Fitting a helical minibinder to a CYTH domain

An exposed β-sheet poses a mixed chemical problem. At this site on a CYTH domain-containing protein from Oscillospiraceae, aliphatic and aromatic side chains lie among lysines, with aspartates nearby. A binder has to cover the nonpolar surface while leaving the charges either paired or in water.

The target sequence: MNYEIERKFLVKEFDEKLAKDKVKIKQGYILSGNGKVVRVRTFNDKGYMTVKFRKTNIKRLEYEYEIPYDDALSLLENTCDGKVLEKTRYIYYYKDKKWEIDVFEGKNSGIILAEIELQNENEEFEIPEFVICEVTNDNRYSNHNLAKR

The starting design, an 87-residue minibinder: GGDDDGGDSRYNRIMSIFNDRKDELDDLDAIVEELFDIADKKYEKGKISEKVKEALGKILEDLEEDVSKEKKEVEAKEKEAEAKHNQ

The two are predicted to dock like this:
């Protein structure tokens, strides 16, 4: 049984002084729908293009390629039809668990999401007090839907 | 032997893996073609520059080459498995 599990939470506010590290992310979608996604994104000064597709309801395939940063920026500006999001991702450790706190910017300003990746469904973790509620299965907070806004 | 379900079952599993991978590679080819079409249309409409079209084109050509190489590898492994099974 494969156990890559991510839980996602809505956050009211986050004190960036709590973070160990941060990265600026821009992410956009060249093609999306019918089980296919072509995504471009930057992590600070690095660029990537990702191709994802779903073969079945449970099988997802992903191929990621590093591309020149300036090309990634140009593609984000010119090929995504405004389906782009921007966020700063903070790396935060809470009771020895790594959390990623995404503070969204631009058209998604005011949204803050916390994510934790689990080794299996039964992994125990404590929820930081700044969390409002779990939104793991709320598609309004998927990166794709936030980019489309 | 004629009743060796272990051999045929393993062969069928192996061939299913090859078929699944070939389907994945065909899906990637289709996406590459769709992205070339998107780039062409955006360029024709003046929405992207020639420089942007060429950058995306280079990325797509590299992906296309990688897919082609992997298709050849899968086909070679498939032929090897078929030959061994038919001995």
């Amino acid at each position: 049984m494969n156990y890559e599990i991510e839980r996602k939470f809505l956050v009211k506010e986050f004190d960036e002084k709590l973070a160990k590290d941060k990265v600026k992310i821009k992410q956009g979608y060249i093609l999306s729908g019918n089980g296919k996604v072509v995504r471009v994104r930057t992590f600070n000064d690095k660029g990537y293009m990702t191709v994802k597709f779903r073969k079945t309801n449970i099988k997802r395939l992903e191929y990621e390629y590093e591309i020149p940063y300036d090309d990634a920026l140009s593609l984000l500006e010119n090929t995504c039809d405004g389906k782009v999001l921007e966020k700063t991702r903070y790396i935060y450790y809470y009771k020895d668990k790594k959390w990623e706190i995404d503070v969204f910017e631009g058209k998604n300003s005011g949204i803050i999401l916390a994510e934790i990746e689990l080794q299996n469904e039964n992994e125990e973790f404590e929820i930081p007090e700044f969390v409002i509620c779990e939104v793991t299965n709320d598609n309004r907070y998927s990166n794709h839907n936030l980019a489309k806004r | 032997g004629g009743d060796d379900d272990g051999g045929d079952s393993r062969y069928n599993r192996i061939m299913s893996i090859f078929n699944d991978r070939k389907d994945e590679l065909d899906d990637l080819d289709a996406i590459v073609e769709e992205l070339f079409d998107i780039a062409d249309k955006k360029y024709e409409k003046g929405k992207i520059s020639e420089k942007v079209k060429e950058a995306l084109g280079k990325i797509l050509e590299d992906l296309e080459e990688d897919v082609s190489k992997e298709k050849k590898e899968v086909e070679a492994k498939e032929k090897e498995a078929e030959a061994k099974h038919n001995q």

All structures here are computed, and each mutation's effect is inferred from the predicted interface rather than measured. The binder meets the target mainly through two helices. Mutations are always in the binder, and each mutant is made from and compared with the running best, initially the starting design.

If the binder is mutated by E34N+K42S, it is predicted to bind less strongly. On helix 1, E34 forms a salt bridge with target K36, and K42 another with target D81. Shorter, neutral side chains can make neither, which may explain why the mutant has no reliable placement, though the two losses cannot be weighed separately.

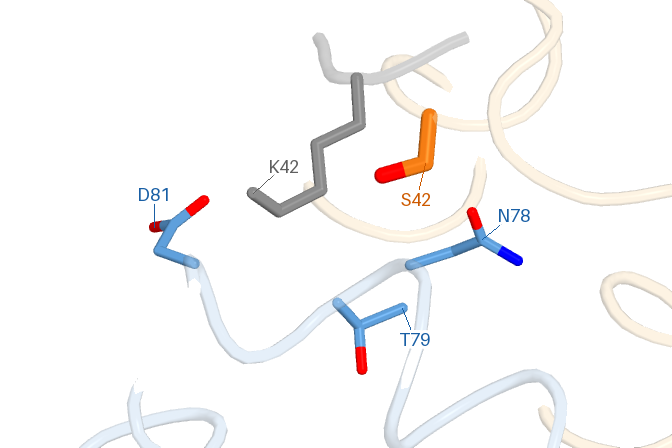
Binder K42S near target N78, T79 and D81, with the old side chain gray, the new one orange and target residues blue. Each close-up shows one of several predicted models, with close polar atoms joined by dashes; some don't hold up in repeat predictions, and the text doesn't count them.

Predicted binding, given D20E+L63I, stays about level. Glutamate at binder position 20 keeps the salt bridge to target K59, and isoleucine at 63, on helix 2, still rests against target Y65. Both mutations conserve the chemistry, and neither is carried forward.

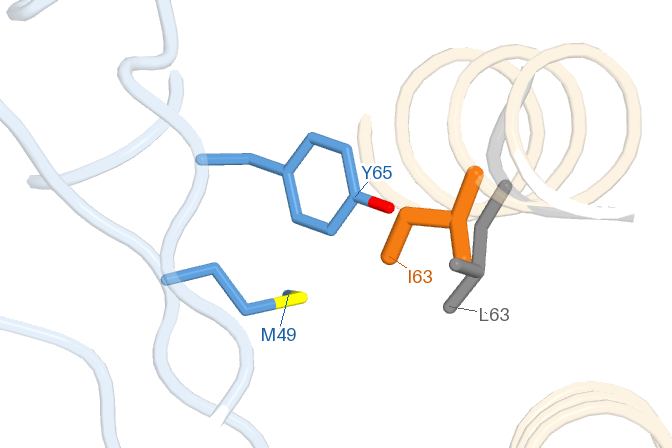
Binder L63I beside target M49 and Y65.

The I31L+I59L mutant is judged roughly equivalent to the running best in predicted binding. Binder residue 31 keeps target K36 but lets go of V51 and F53, while residue 59 keeps target M49 and loses I67. Binder D20 also loses its salt bridge, and L35 gains target L31. The interface seems to absorb this reshuffling, and the starting design stays.

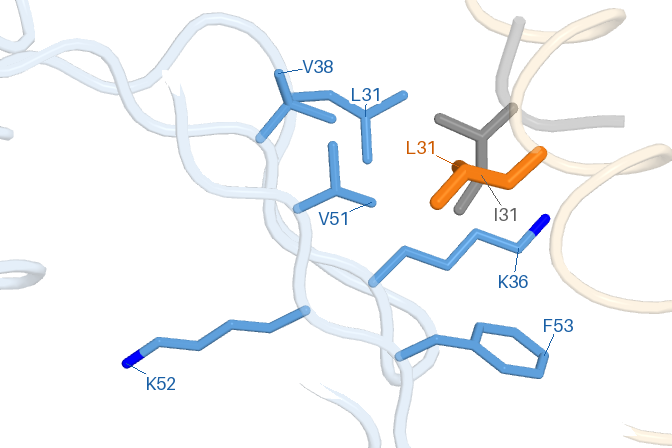
Binder I31L among target L31, K36, V38, V51 and F53.

Within the binder, D27H+L63K decreases predicted affinity. D27 had paired with target K55 and touched F53, while L63 lay against target Y65. The mutant's position is uncertain, so either the lost acid or the new charge at a nonpolar contact could be responsible. Both mutations are dropped.

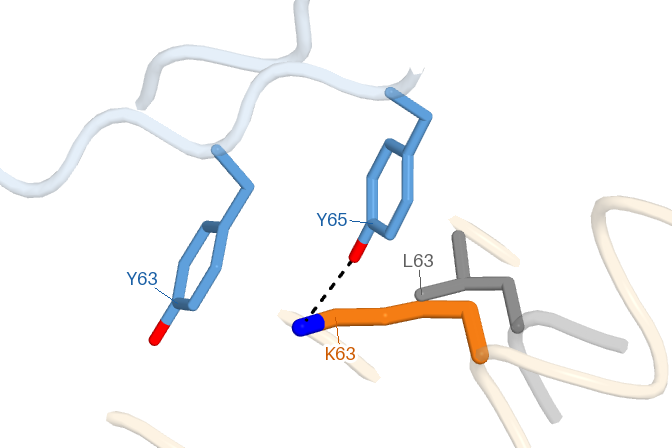
Binder L63K beside target Y63 and Y65.

With I59A+V67L, the binder is expected to bind far more strongly. On helix 2, the small A59 still touches target M49 and trades target I67 for Y65. Binder L67 reaches target Y63, where valine had no steady partner. Helix 1 adjusts too, with R21 and L28 meeting target L61 as L28 and I31 leave target V51. Less bulk at one spot and more reach at another may seat the helices better, but the credit belongs to the pair. This mutant becomes the running best.

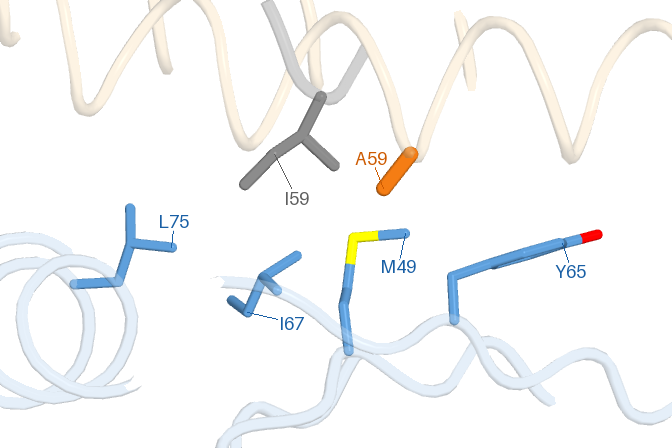
Binder I59A among target M49, Y65, I67 and L75.

Given I48M+L63Q, predicted binding drops sharply. Binder I48, in a loop, only grazes target S74, N78 and T79, whereas L63 now nestles among target V51, Y63 and Y65. No dependable complex emerges for the mutant. A polar amide in that hydrophobic cluster is a plausible cause, although the methionine may contribute.

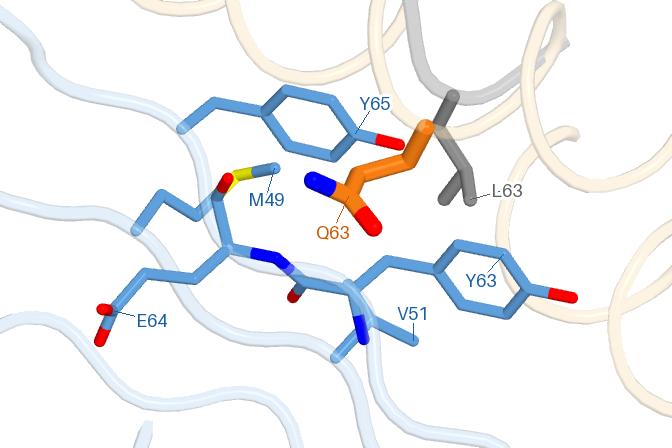
Binder L63Q, overlaid on the earlier design's pose, with target M49, V51, Y63 and Y65.

Compared with the running best, the D27I mutant has better predicted binding. Isoleucine gives up the aspartate's salt bridge to target K55 but stays against target F53, and a hydrocarbon probably suits that ring better than a carboxylate. Meanwhile binder E24 forms salt bridges with target K55 and K59, so the lysine still has a partner, and binder R21 regains a hydrogen bond to target Y63. D27I is carried forward.

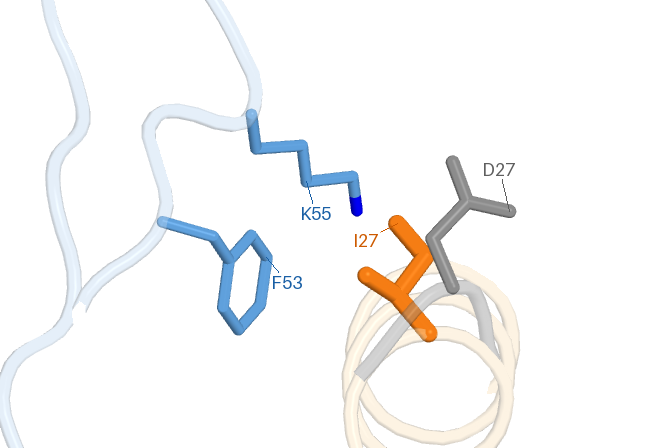
Binder D27I beside target F53 and K55.

The K42R+A59L change greatly decreases computed affinity. Binder K42 had paired with target D81, and A59 fitted against target M49 and I67. The mutant cannot be placed with confidence. Arginine keeps the charge, which makes crowding by leucine a tempting explanation. However, leucine at 59 was tolerated in an earlier background, so any crowding would depend on context, and arginine's different shape may matter too.

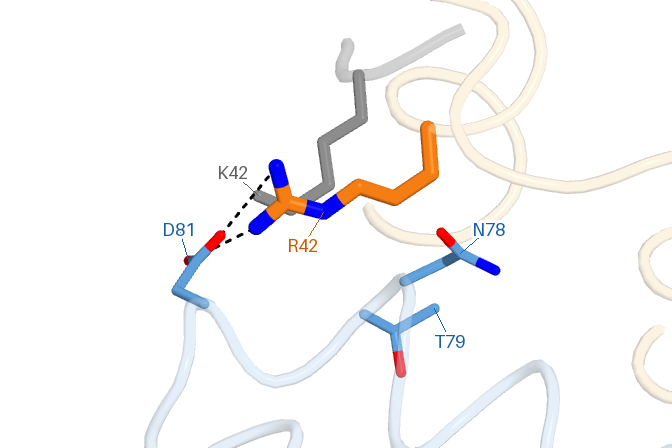
Binder K42R near target N78, T79 and D81.

If the binder takes on E24K+L60M, it is predicted to bind much less strongly. E24 had bridged target K55 and K59, and L60 touched target M49. A lysine facing two lysines should be repelled, but the mutant has no trustworthy geometry to confirm this, and the methionine's share is unknown.

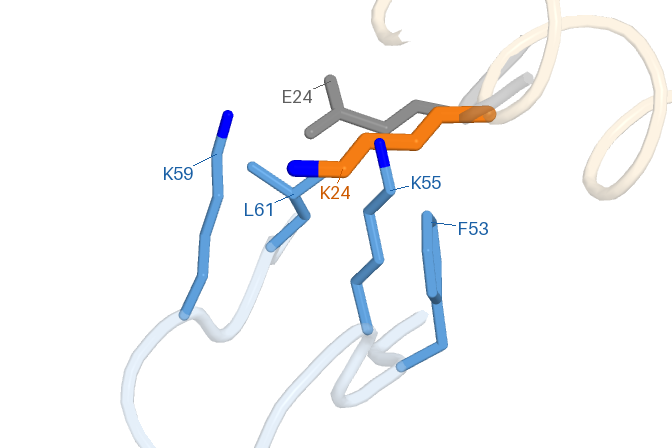
Binder E24K, overlaid on the earlier design's pose, with target F53, K55, K59 and L61.

Modelled binding, given E24N alone, falls steeply. Asparagine is polar but shorter than glutamate and uncharged, so it cannot replace the salt bridges to target K55 and K59, and no well-defined complex results. This single mutation shows that binder position 24 matters in itself, probably through both charge and reach.

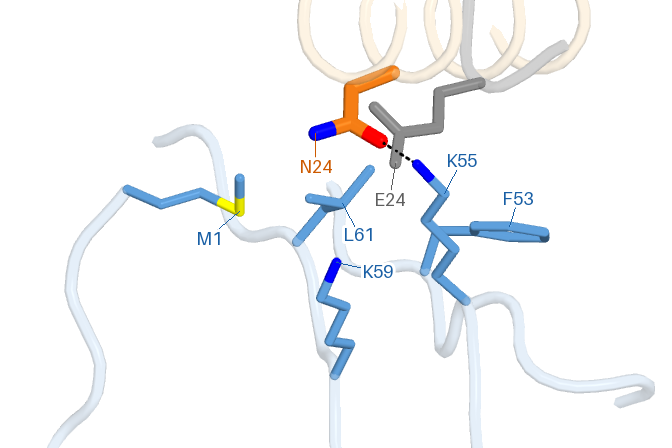
Binder E24N with target F53, K55, K59 and L61.

The L63I+E70V mutant is judged far worse in predicted binding. Both positions on helix 2 had engaged target Y63: binder L63 by nonpolar contact, along with target V51 and Y65, and E70 by a hydrogen bond. Valine cannot make that bond, and isoleucine changes the shape presented. The new contacts are uncertain, and this pair cannot separate the two effects.

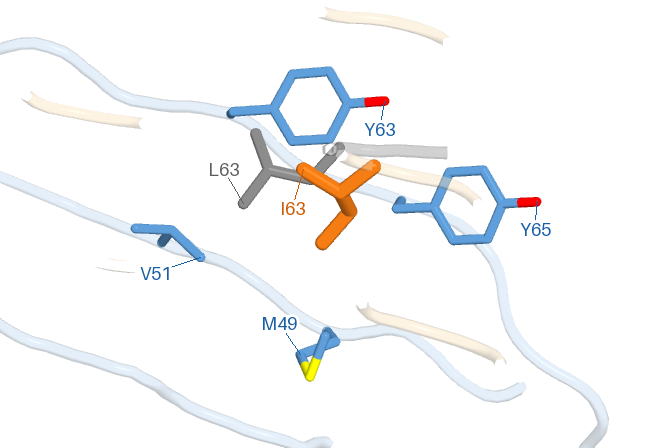
Binder L63I among target M49, V51, Y63 and Y65.

Within the binder, E24Y+L35F lowers expected affinity by a wide margin. Tyrosine removes the charge facing target K55 and K59, while phenylalanine brings a rigid ring to where leucine fitted target I30, L31 and V38. The binder finds no convincing seat. Losing the acid could be enough, as E24N suggests, so little is learned about phenylalanine.

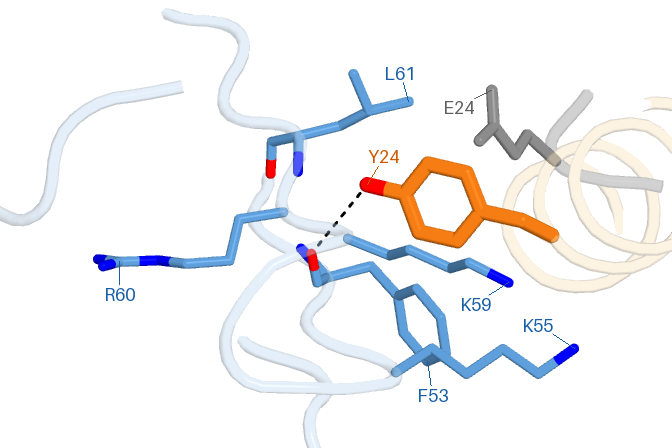
Binder E24Y with target F53, K55, K59 and L61.

Mutated by A55L+L60A, the binder is expected to bind far less strongly. On helix 2, L55 keeps alanine's contact with target D71 and adds target L75, but A60 no longer reaches target M49. Elsewhere some contacts form and others vanish, including the hydrogen bond from binder R21 to target Y63. Removing leucine at 60 may leave a gap that the new contacts do not repay.

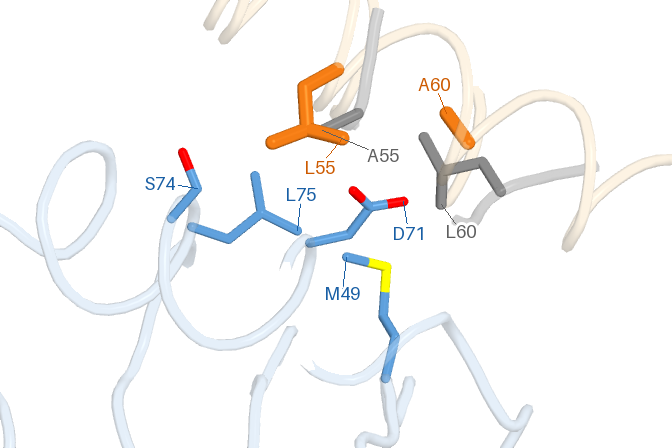
Binder A55L+L60A with target M49, D71, S74 and L75.

Predicted binding, given L63I by itself, drops a long way. Leucine's fit against target V51, Y63 and Y65 gives way to an unresolved complex. The same mutation seemed harmless alongside D20E in the starting design, where the position touched only target Y65. The site has probably become more selective as it has become more enclosed, leaving little room for isoleucine's branch next to the backbone.

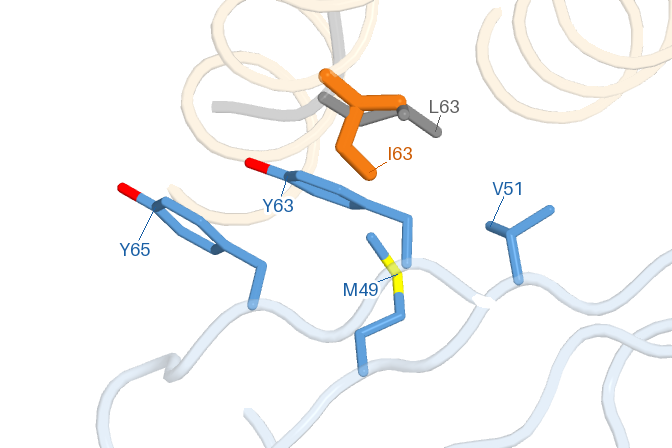
Binder L63I with target M49, V51, Y63 and Y65.

Set against the running best, L28E+D62E is predicted to bind far worse. Binder L28 had leaned on target Y63, and D62 on target Y65. The mutant's arrangement is unclear. Burying a new charge at 28 looks costlier than lengthening an existing acid at 62, though neither is tested alone.

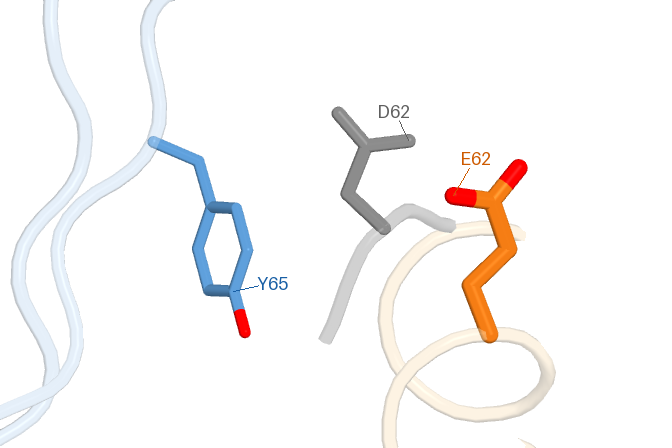
Binder D62E, overlaid on the earlier design's pose, beside target Y65.

The L35A+D62A change decreases modelled affinity. Binder A35 retains target V38 but falls short of I30 and L31, while A62 still touches target Y65. The binder shifts, picking up contacts elsewhere and losing others, including R21's hydrogen bond. A larger side chain at 35 may help hold helix 1 in register. The running best is unchanged.

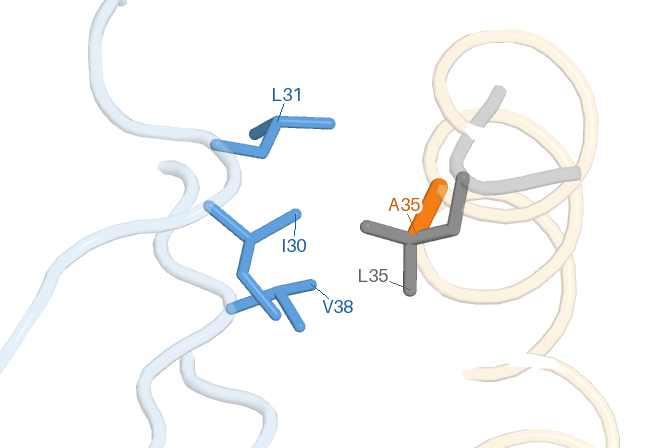
Binder L35A beside target I30, L31 and V38.

If the binder carries R21I+L28F, it is predicted to bind much more weakly. Both helix 1 residues had met target Y63, arginine through a hydrogen bond and leucine through nonpolar contact. Isoleucine's side chain cannot donate that bond, and phenylalanine may be too bulky, but without a credible complex both remain conjectures.

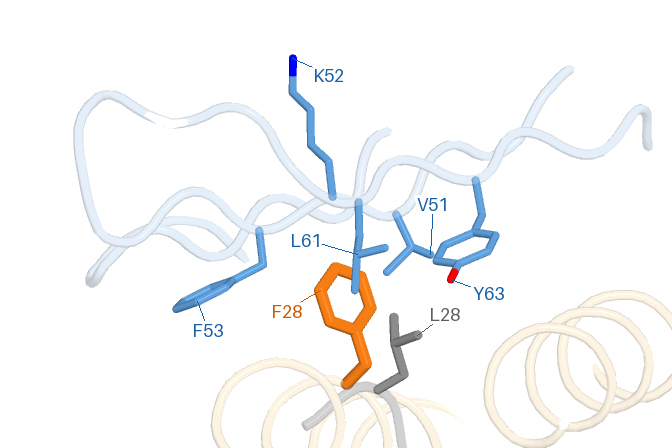
Binder L28F among target V51, F53, L61 and Y63.

Computed binding, given L35I+A55L, rises. Binder I35 touches target I30, L31 and V38 just as leucine did, L55 stays against target D71, and binder I31 loses target V51. These contacts do not explain the gain. Leucine at 55 is evidently acceptable here, which casts more suspicion on L60A in the earlier pairing. Both mutations are kept.

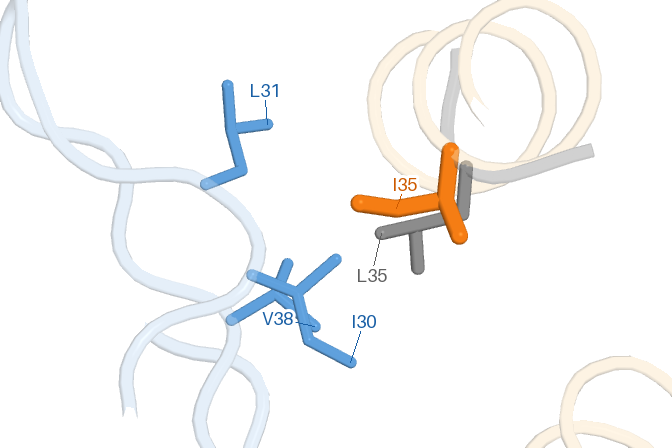
Binder L35I beside target I30, L31 and V38.

The overall best design carries D27I+L35I+A55L+I59A+V67L. Its interface is modelled with confidence, and it is predicted to bind far better than the start.

The final sequence: GGDDDGGDSRYNRIMSIFNDRKDELDILDAIVEEIFDIADKKYEKGKISEKVKELLGKALEDLEEDLSKEKKEVEAKEKEAEAKHNQ

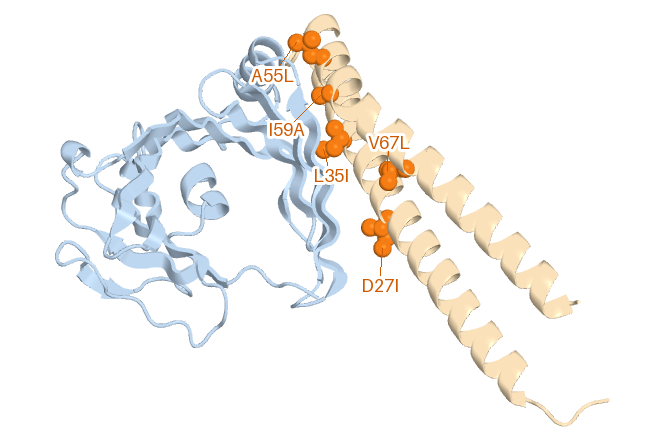
The final complex, with the target pale blue, the binder pale orange and the side chains that differ from the start as orange spheres.

For this target, the predictions favor an aliphatic face bordered by matched charges. On binder helix 1, they favor glutamate at 24 to meet target K55 and K59, and isoleucine over aspartate at 27 against target F53. Single mutations support both choices. Evidence from paired mutations suggests keeping leucine at 28 and a branched aliphatic residue at 35, large enough to span target I30, L31 and V38.

On helix 2, the clearest preference is for leucine at 63, against target V51, Y63 and Y65, and leucine at 60 appears useful against target M49. Alanine at 59 with leucine at 67 is favored as a pair, although binder L67 is not among the final contacts, and so is leucine at 55 with isoleucine at 35. Around this face, binder E34, K42 and K58 pair with target K36, D81 and D71 respectively, while binder R21 and E70 hydrogen-bond to target Y63 and binder D66 to target Y65.

The predictions argue against removing or reversing the charge at 24 and, less directly, against putting polar groups at 28 or 63, trimming 35 or 60 to alanine, or stripping the charges from both 34 and 42. They also warn that a swap as mild as leucine to isoleucine, tolerated in one background, can be costly once the surrounding interface has changed.